Client: A phenylalanine stands out among the many aspartates at a site on my target, a META domain-containing protein from Flavobacteriaceae.

The target sequence is: MKNLSIFLVLMLSLIACTSDDSDSSMITVEDMAQIRATVSSGNWVVSKYIDSGKDETSDYSGYSFSFNTDGSLVASNPTSTIEGTWSVTNDDSSDDDSADNDVDFNIFFQSPELLNEFTDDWDIVSYSSTRIELKDVSGGDGTTDNLVFEKN

My starting minibinder, 65 residues long, is: SYKKKRIEKELDKLADFLKKYKDYFSEIELYSYMLEFYKELKKVISKSEARKILLKEIRKIKEAA

This is the structural model for those sequences.
């Protein structure tokens, strides 16, 4: 297992050899622990979801989200419980020049399609003890999506 | 273009590796590794296209018995 983890890290390092543009973000590495502590407390609901300019917030009515400290993300409605994953990561390009802070709020759901739409490496616009605002700007076509969770 | 084709090729390699060794990783770990690669993909293609590729590769990993 441990040797396999080292091998995987080496494979990811090879994949990450491509150069990338750092996105401008107000959130820094110092915020990461606070963001993790904030979202992992309590239950959260979707208060806004804009998908390519279309407000789809109401499609998520009835869902409650729990961001567990083990990295699991549990979405529940009255009839089902769906497990995905979340993490807060920094895209460290291994350059020891000025900090290249690209803090991502990562979400993954495999299914159903409704929740799979949240699968992304989100940029963090702002956070507080009760509200996390995320955005995503696709590099390929420039579309912007907005996802806001509020503590219930 | 060249960046997209290279990234897709490396994603296939990662998926094949994770498929072969999936009993050594939790699902959370598998998805985290795949999302790091998804991040690179959407720099060169649309998010919709990148998500389709990501889900296709994850299904390949989970279909292996």
């Amino acid at each position: 297992m441990k040797n396999l983890s080292i091998f995987l890290v080496l494979m990811l390092s090879l994949i990450a050899c491509t150069s990338d543009d750092s996105d401008s973000s107000m959130i820094t590495v110092e915020d990461m622990a606070q963001i993790r502590a904030t979202v992992s407390s309590g239950n959260w609901v979707v208060s806004k979801y804009i998908d390519s300019g279309k407000d789809e917030t109401s499609d998520y009515s009835g869902y409650s989200f729990s961001f567990n400290t083990d990295g699991s993300l549990v979405a529940s409605n009255p009839t089902s419980t769906i497990e995905g994953t979340w993490s807060v990561t920094n895209d460290d390009s291994s350059d020891d020049d000025s900090a290249d802070n690209d803090v991502d709020f990562n979400i993954f759901f495999q299914s159903p399609e409704l929740l799979n739409e949240f699968t992304d490496d989100w940029d963090i616009v702002s956070y507080s003890s009760t509200r996390i605002e995320l955005k995503d700007v696709s590099g390929g076509d420039g579309t912007t999506d907005n996802l806001v969770f509020e503590k219930n | 273009s060249y960046k997209k084709k290279r990234i897709e090729k490396e994603l296939d390699k990662l998926a094949d590796f994770l498929k072969k060794y999936k009993d050594y990783f939790s699902e959370i770990e598998l998805y985290s590794y795949m999302l790091e690669f998804y991040k690179e993909l959407k720099k060169v293609i649309s998010k919709s296209e990148a998500r389709k590729i990501l889900l296709k590769e994850i299904r390949k990993i989970k279909e292996a018995a």

How do they fit together?

Consultant: The structures and every effect on binding discussed here are computed predictions, not measurements. That phenylalanine is the target's Phe108, which lies on a strand and meets the binder's second and third helices. Lysines on those helices pair with target aspartates, while the first helix rests against the target's hydrophobic N-terminal stretch. Each mutant is compared with the parent, meaning the best design so far.

Client: Can I order Leu54Ile without worrying about losing binding?

Consultant: Yes, binding is predicted to improve, and this mutant becomes the parent. Leu54, on the third helix, rests against the target's Phe108, whereas isoleucine has no consistent target contact in this mutant. The binder's Leu55 also loses touch with target Asn116, so the contacts do not explain the gain.

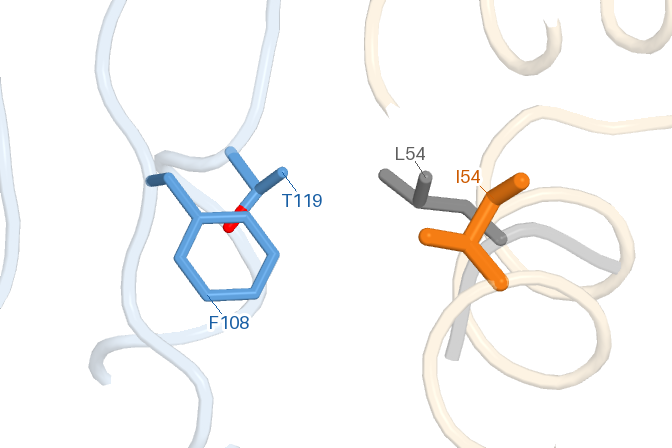
Leu54Ile is shown near target Phe108 and Thr119, with the old side chain in gray, the new one in orange and target residues in blue. In every panel, a dashed line is a polar contact in that particular model; a bond that most other predictions lack is treated as absent in the text.

Client: After Lys47Arg, does the binder attach better than before?

Consultant: No, it is predicted to attach less well. Lys47, on the third helix, forms salt bridges with target Asp120, Asp136 and Asp145. Arginine trades Asp136 for Asp51 and reaches the target's Trp122 and Glu117 backbone. The binder shifts, and its Arg51 loses hydrogen bonds to the target backbone. The charge is unchanged, so the bulkier tip may be what fits poorly.

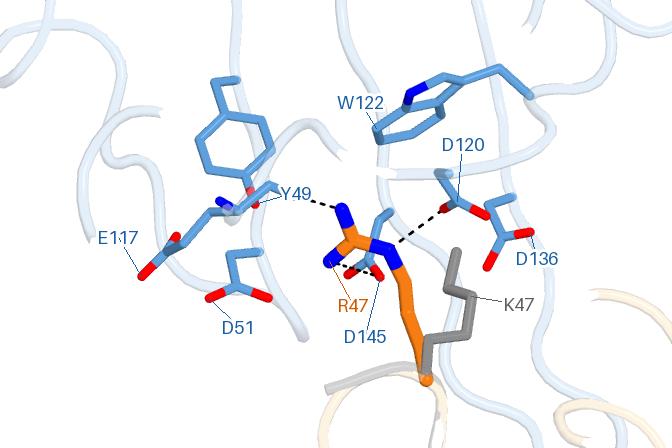
Lys47Arg is shown with target Asp51, Asp120, Trp122, Asp136 and Asp145, the old binder overlaid on the new pose.

Client: Will Ile28Asp let the binder engage the target more strongly?

Consultant: No, far less strongly, according to the prediction. Ile28, on the second helix, only grazes target Asp70 and Thr85. With aspartate, the binder cannot be placed reliably, so there are no new contacts to interpret. Repulsion from Asp70 is a plausible cause.

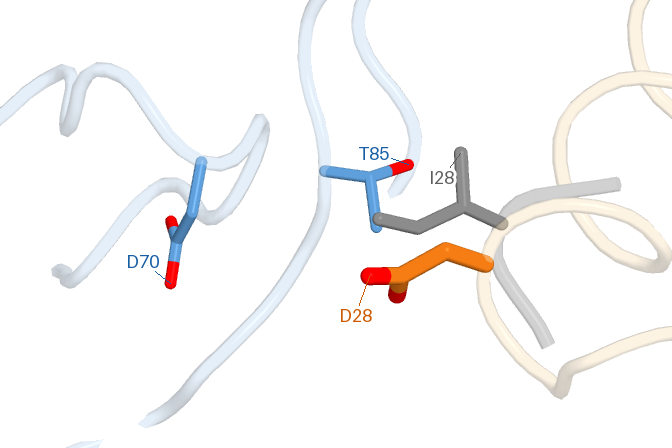
Ile28Asp is overlaid on the parent's pose beside target Asp70 and Thr85.

Client: What happens to binding in the Ile28Val mutant?

Consultant: Predicted binding goes up, and Val28 joins Ile54 in the parent. Where isoleucine skims the surface, valine settles against target Gly71 and Thr85, and the binder's Leu35 gains contact with target Phe108. Being one carbon smaller may let this nonpolar side chain seat more snugly.

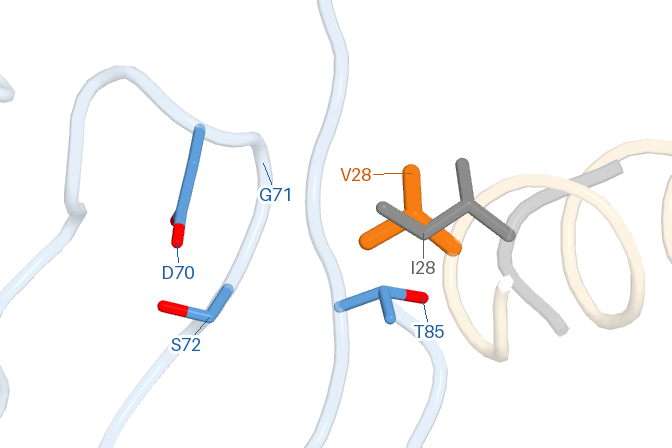
Ile28Val is shown with target Asp70, Gly71, Ser72 and Thr85.

Client: Can I order Lys47Asn without risking binding?

Consultant: No, binding is expected to drop sharply. The parent's lysine pairs with target Asp120, Asp136 and Asp145, while the mutant has no trustworthy bound arrangement. Asparagine is shorter and uncharged. Together with the arginine result, this suggests that the acidic cluster suits both lysine's charge and its slender shape.

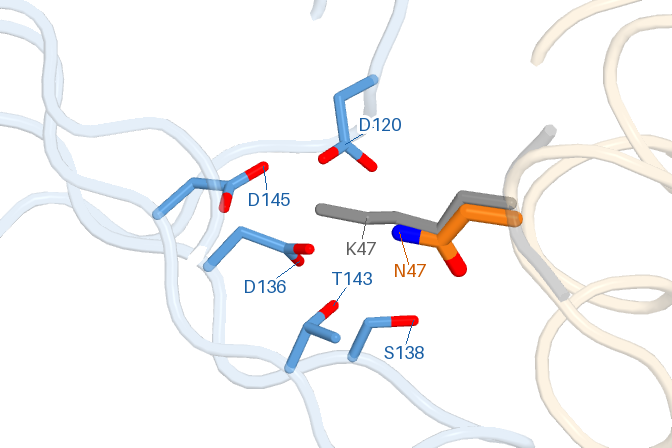
Lys47Asn is overlaid on the parent's pose near target Asp120, Asp136 and Asp145.

Client: Does the binder attach better after Tyr31His?

Consultant: Yes, it is predicted to attach far better, so His31 is carried forward. Tyr31, on the second helix, lies against target Thr85 and Phe108 and hydrogen-bonds to Gln110. Histidine keeps that packing but bonds to Thr85 instead. The binder's Leu35 moves from target Phe108 to Asp120, and its Arg51 gains packing against target Thr119. The smaller ring may help the neighbouring side chains settle.

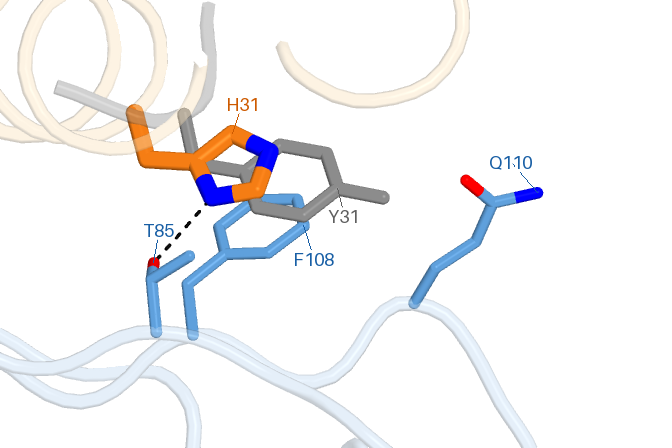
Tyr31His is shown with target Thr85, Phe108 and Gln110.

Client: Will Arg6Leu make the binder engage more strongly?

Consultant: No, modelled binding is about as strong, and the parent keeps Arg6. Neither side chain at this first-helix position touches the target consistently, which fits the lack of effect.

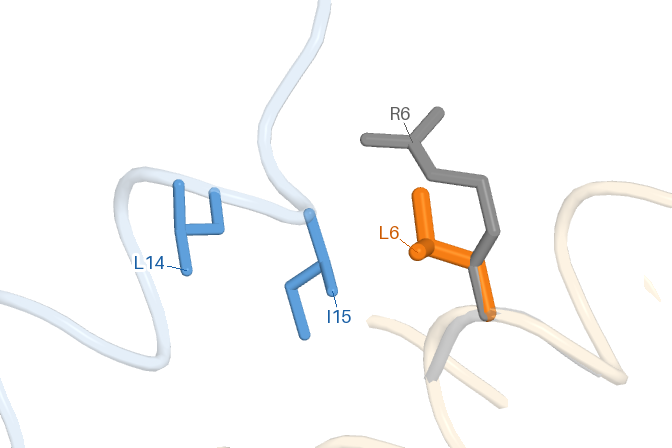
Arg6Leu is shown with target Leu14 and Ile15, the old binder overlaid on the new pose.

Client: What happens to binding with Lys39Glu?

Consultant: It is predicted to go down. Lys39, on the second helix, forms salt bridges with target Asp91, Asp102 and Asp104 and leans on Asp121. Glutamate gives up those bridges and puts a negative charge beside Asp121, which also loses its pairing with the binder's Lys42. New contacts elsewhere apparently do not make up for the reversed charge.

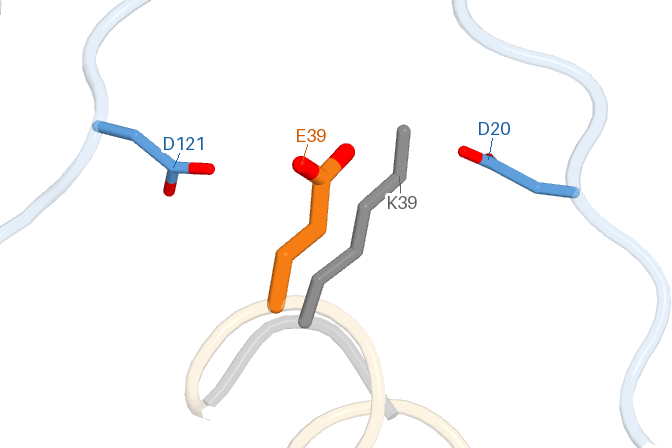
Lys39Glu is shown with target Asp20 and Asp121, the old binder overlaid on the new pose.

Client: Can I order Arg51Thr and expect to keep binding?

Consultant: No, predicted binding falls steeply. From the third helix, Arg51 lies along target Asn116, Glu117 and Thr119 and hydrogen-bonds to the backbone of Glu117 and Thr119. Threonine merely brushes Asn116, and the binder's Ile54 loses the contact with target Phe108 that it has in this parent. Threonine is probably too short to replace arginine's reach to the backbone.

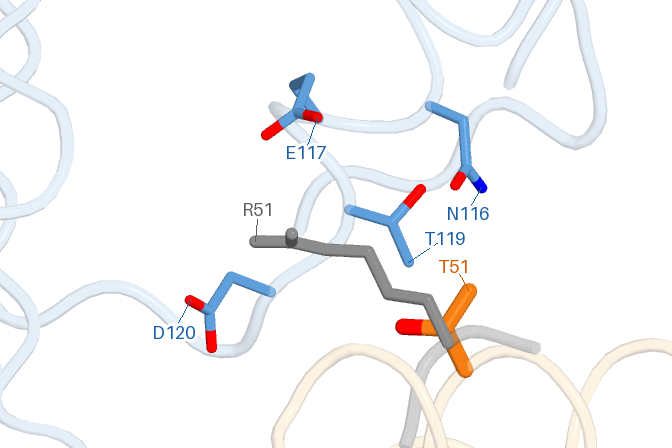
Arg51Thr is shown with target Asn116, Glu117, Thr119 and Asp120.

Client: After Glu27His, does the binder attach better?

Consultant: No, it is expected to attach less well. Glu27, on the second helix, has only a glancing contact with target Thr85, and histidine has no lasting one. So small a change in contacts leaves the loss unexplained.

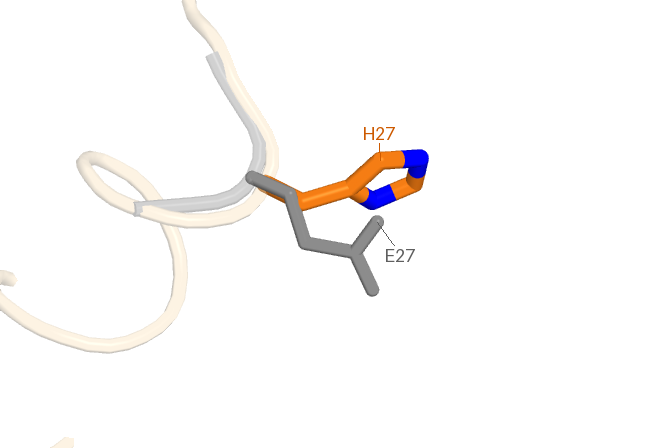
Glu27His is shown with the old binder overlaid on the new pose and no target residue near enough to draw.

Client: Will Val28Ser let it engage the target more strongly?

Consultant: No, less strongly in the prediction. Serine keeps valine's contacts with target Gly71 and Thr85 and adds a hydrogen bond to the backbone of Trp86. A hydroxyl must give up water to form such a bond, so the gain may be worth less than valine's nonpolar packing.

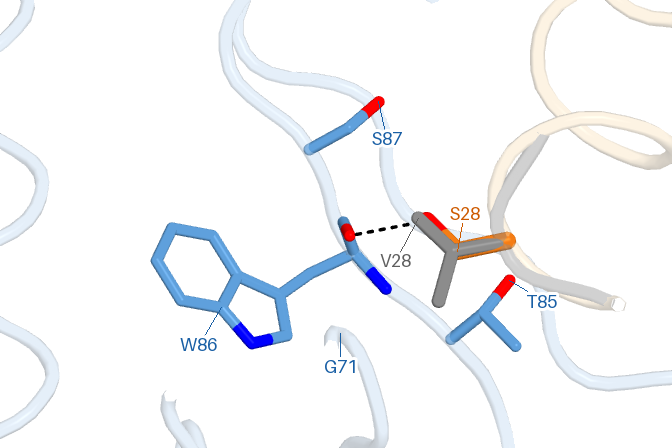
Val28Ser is shown with target Gly71, Thr85, Trp86 and Ser87, the old binder overlaid on the new pose.

Client: What happens to binding in the Ile45Glu mutant?

Consultant: Computed binding goes down a long way. Ile45 sits in the loop between the second and third helices with no persistent target contact, yet the mutant cannot be positioned with confidence. Contacts do not account for this. Glutamate might disturb the binder's own packing, or its charge might be unwelcome near such an acidic surface.

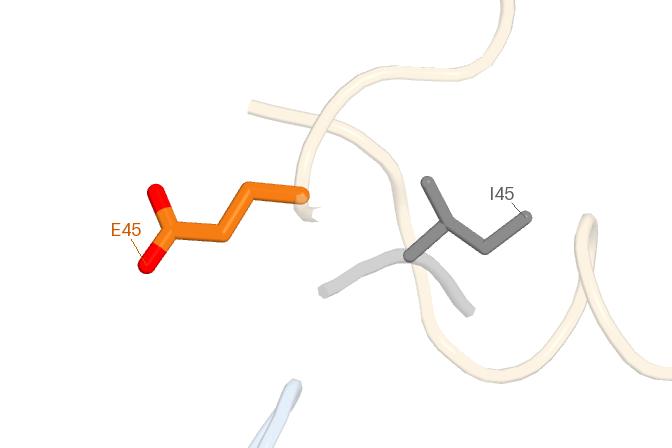
Ile45Glu is overlaid on the parent's pose, with no target residue near enough to draw.

Client: Can I order Lys42Glu without losing binding?

Consultant: No, a large drop is predicted. Lys42, on the second helix, forms salt bridges with target Asp120, Asp121 and Asp136. Glutamate faces the same aspartates, presumably turning attraction into repulsion. The binder's Ile54 also leaves target Phe108, although its Lys43 picks up a salt bridge to target Asp20.

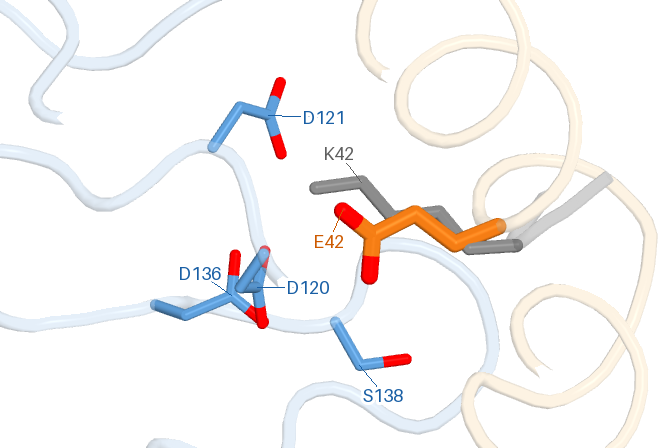
Lys42Glu is shown with target Asp120, Asp121, Asp136 and Ser138, the old binder overlaid on the new pose.

Client: Does His31Glu leave the binder better attached?

Consultant: No, it is predicted to attach far less well. Glutamate keeps histidine's hydrogen bond to target Thr85 and its contact with Phe108, but stops packing against Thr85, and the binder's Ile54 comes away from Phe108. The hydrogen bond alone seems insufficient. Counting the tyrosine result, this position appears to prefer a compact ring without negative charge.

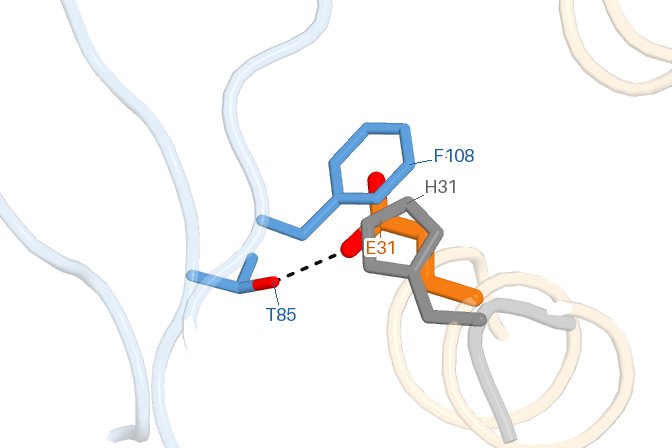
His31Glu is shown with target Thr85 and Phe108, the old binder overlaid on the new pose.

Client: Will Leu35Thr let the binder engage more strongly?

Consultant: No, modelled binding is much weaker. Leu35, in the middle of the second helix, presses against target Asn106 and Asp120, while threonine hardly reaches Asn106 and Asp121. The binder's Ile54 again loses target Phe108. Leucine probably fills a space that the shorter, more polar threonine leaves open.

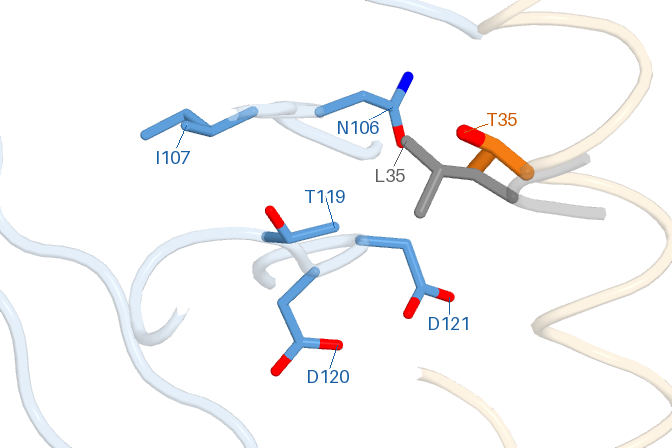
Leu35Thr is shown with target Asn106, Asp120 and Asp121.

Client: What happens to binding with Val28Asn?

Consultant: It is predicted to fall greatly. Like valine, asparagine touches target Gly71 and Thr85, and it adds a hydrogen bond to the backbone of Asp70. Elsewhere, the binder's Leu35 gains target Phe108, while its Arg51 loses packing against target Thr119. As with serine and aspartate, a polar group seems a poor match for this spot.

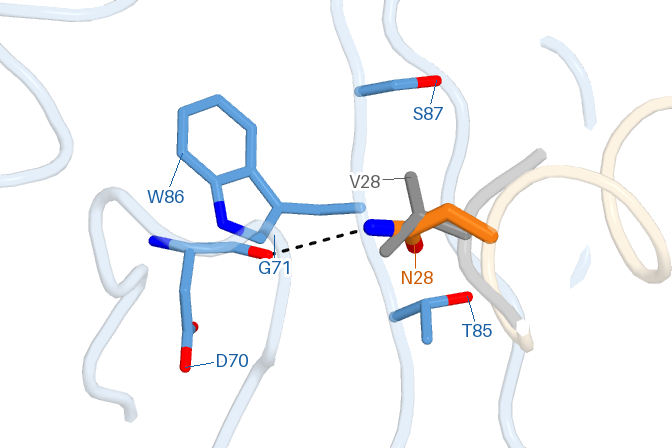
Val28Asn is shown with target Asp70, Gly71, Thr85, Trp86 and Ser87.

Client: Which design comes out best overall?

Consultant: Leu54Ile + Ile28Val + Tyr31His. It is predicted to bind far better than the starting design, and its interface is modelled with confidence.

Its sequence is: SYKKKRIEKELDKLADFLKKYKDYFSEVELHSYMLEFYKELKKVISKSEARKIILKEIRKIKEAA

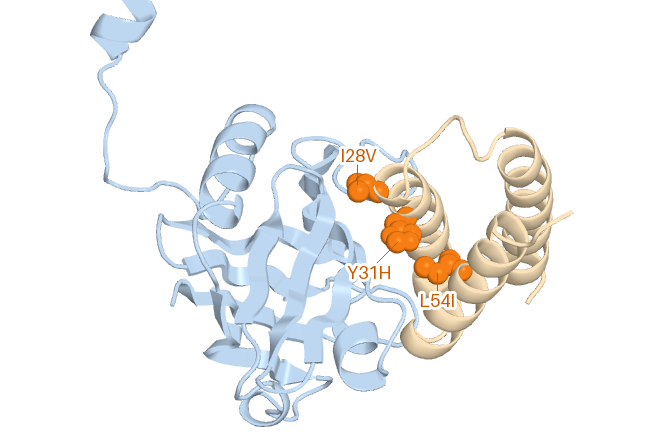
The whole final complex is shown with the target in pale blue, the binder in pale orange and the side chains that differ from the start as orange spheres.

Client: What does this target want from a binder?

Consultant: The predictions favor positive charge facing the target's aspartates and close packing around its Thr85 and Phe108, both supplied by the binder's second and third helices. The binder's Lys39, Lys42 and Lys47 provide the salt bridges, with lysine preferred even over arginine at 47, and its Arg51 reaches the target backbone at Glu117 and Thr119.

For packing, they favor a small nonpolar valine at binder position 28, a compact histidine ring at 31 and leucine's bulk at 35. The binder's Ile54, Leu55 and Ile58 cover target Phe108, though no substitution tests 55 or 58.

They argue against acidic side chains at binder positions 28, 31, 39, 42 and 45, against short polar replacements at 35, 47 and 51, and against trading nonpolar fit at 28 for a hydrogen bond. They also favor keeping the binder's Glu27 and Ile45, where substitutions lower predicted binding despite little or no contact with the target.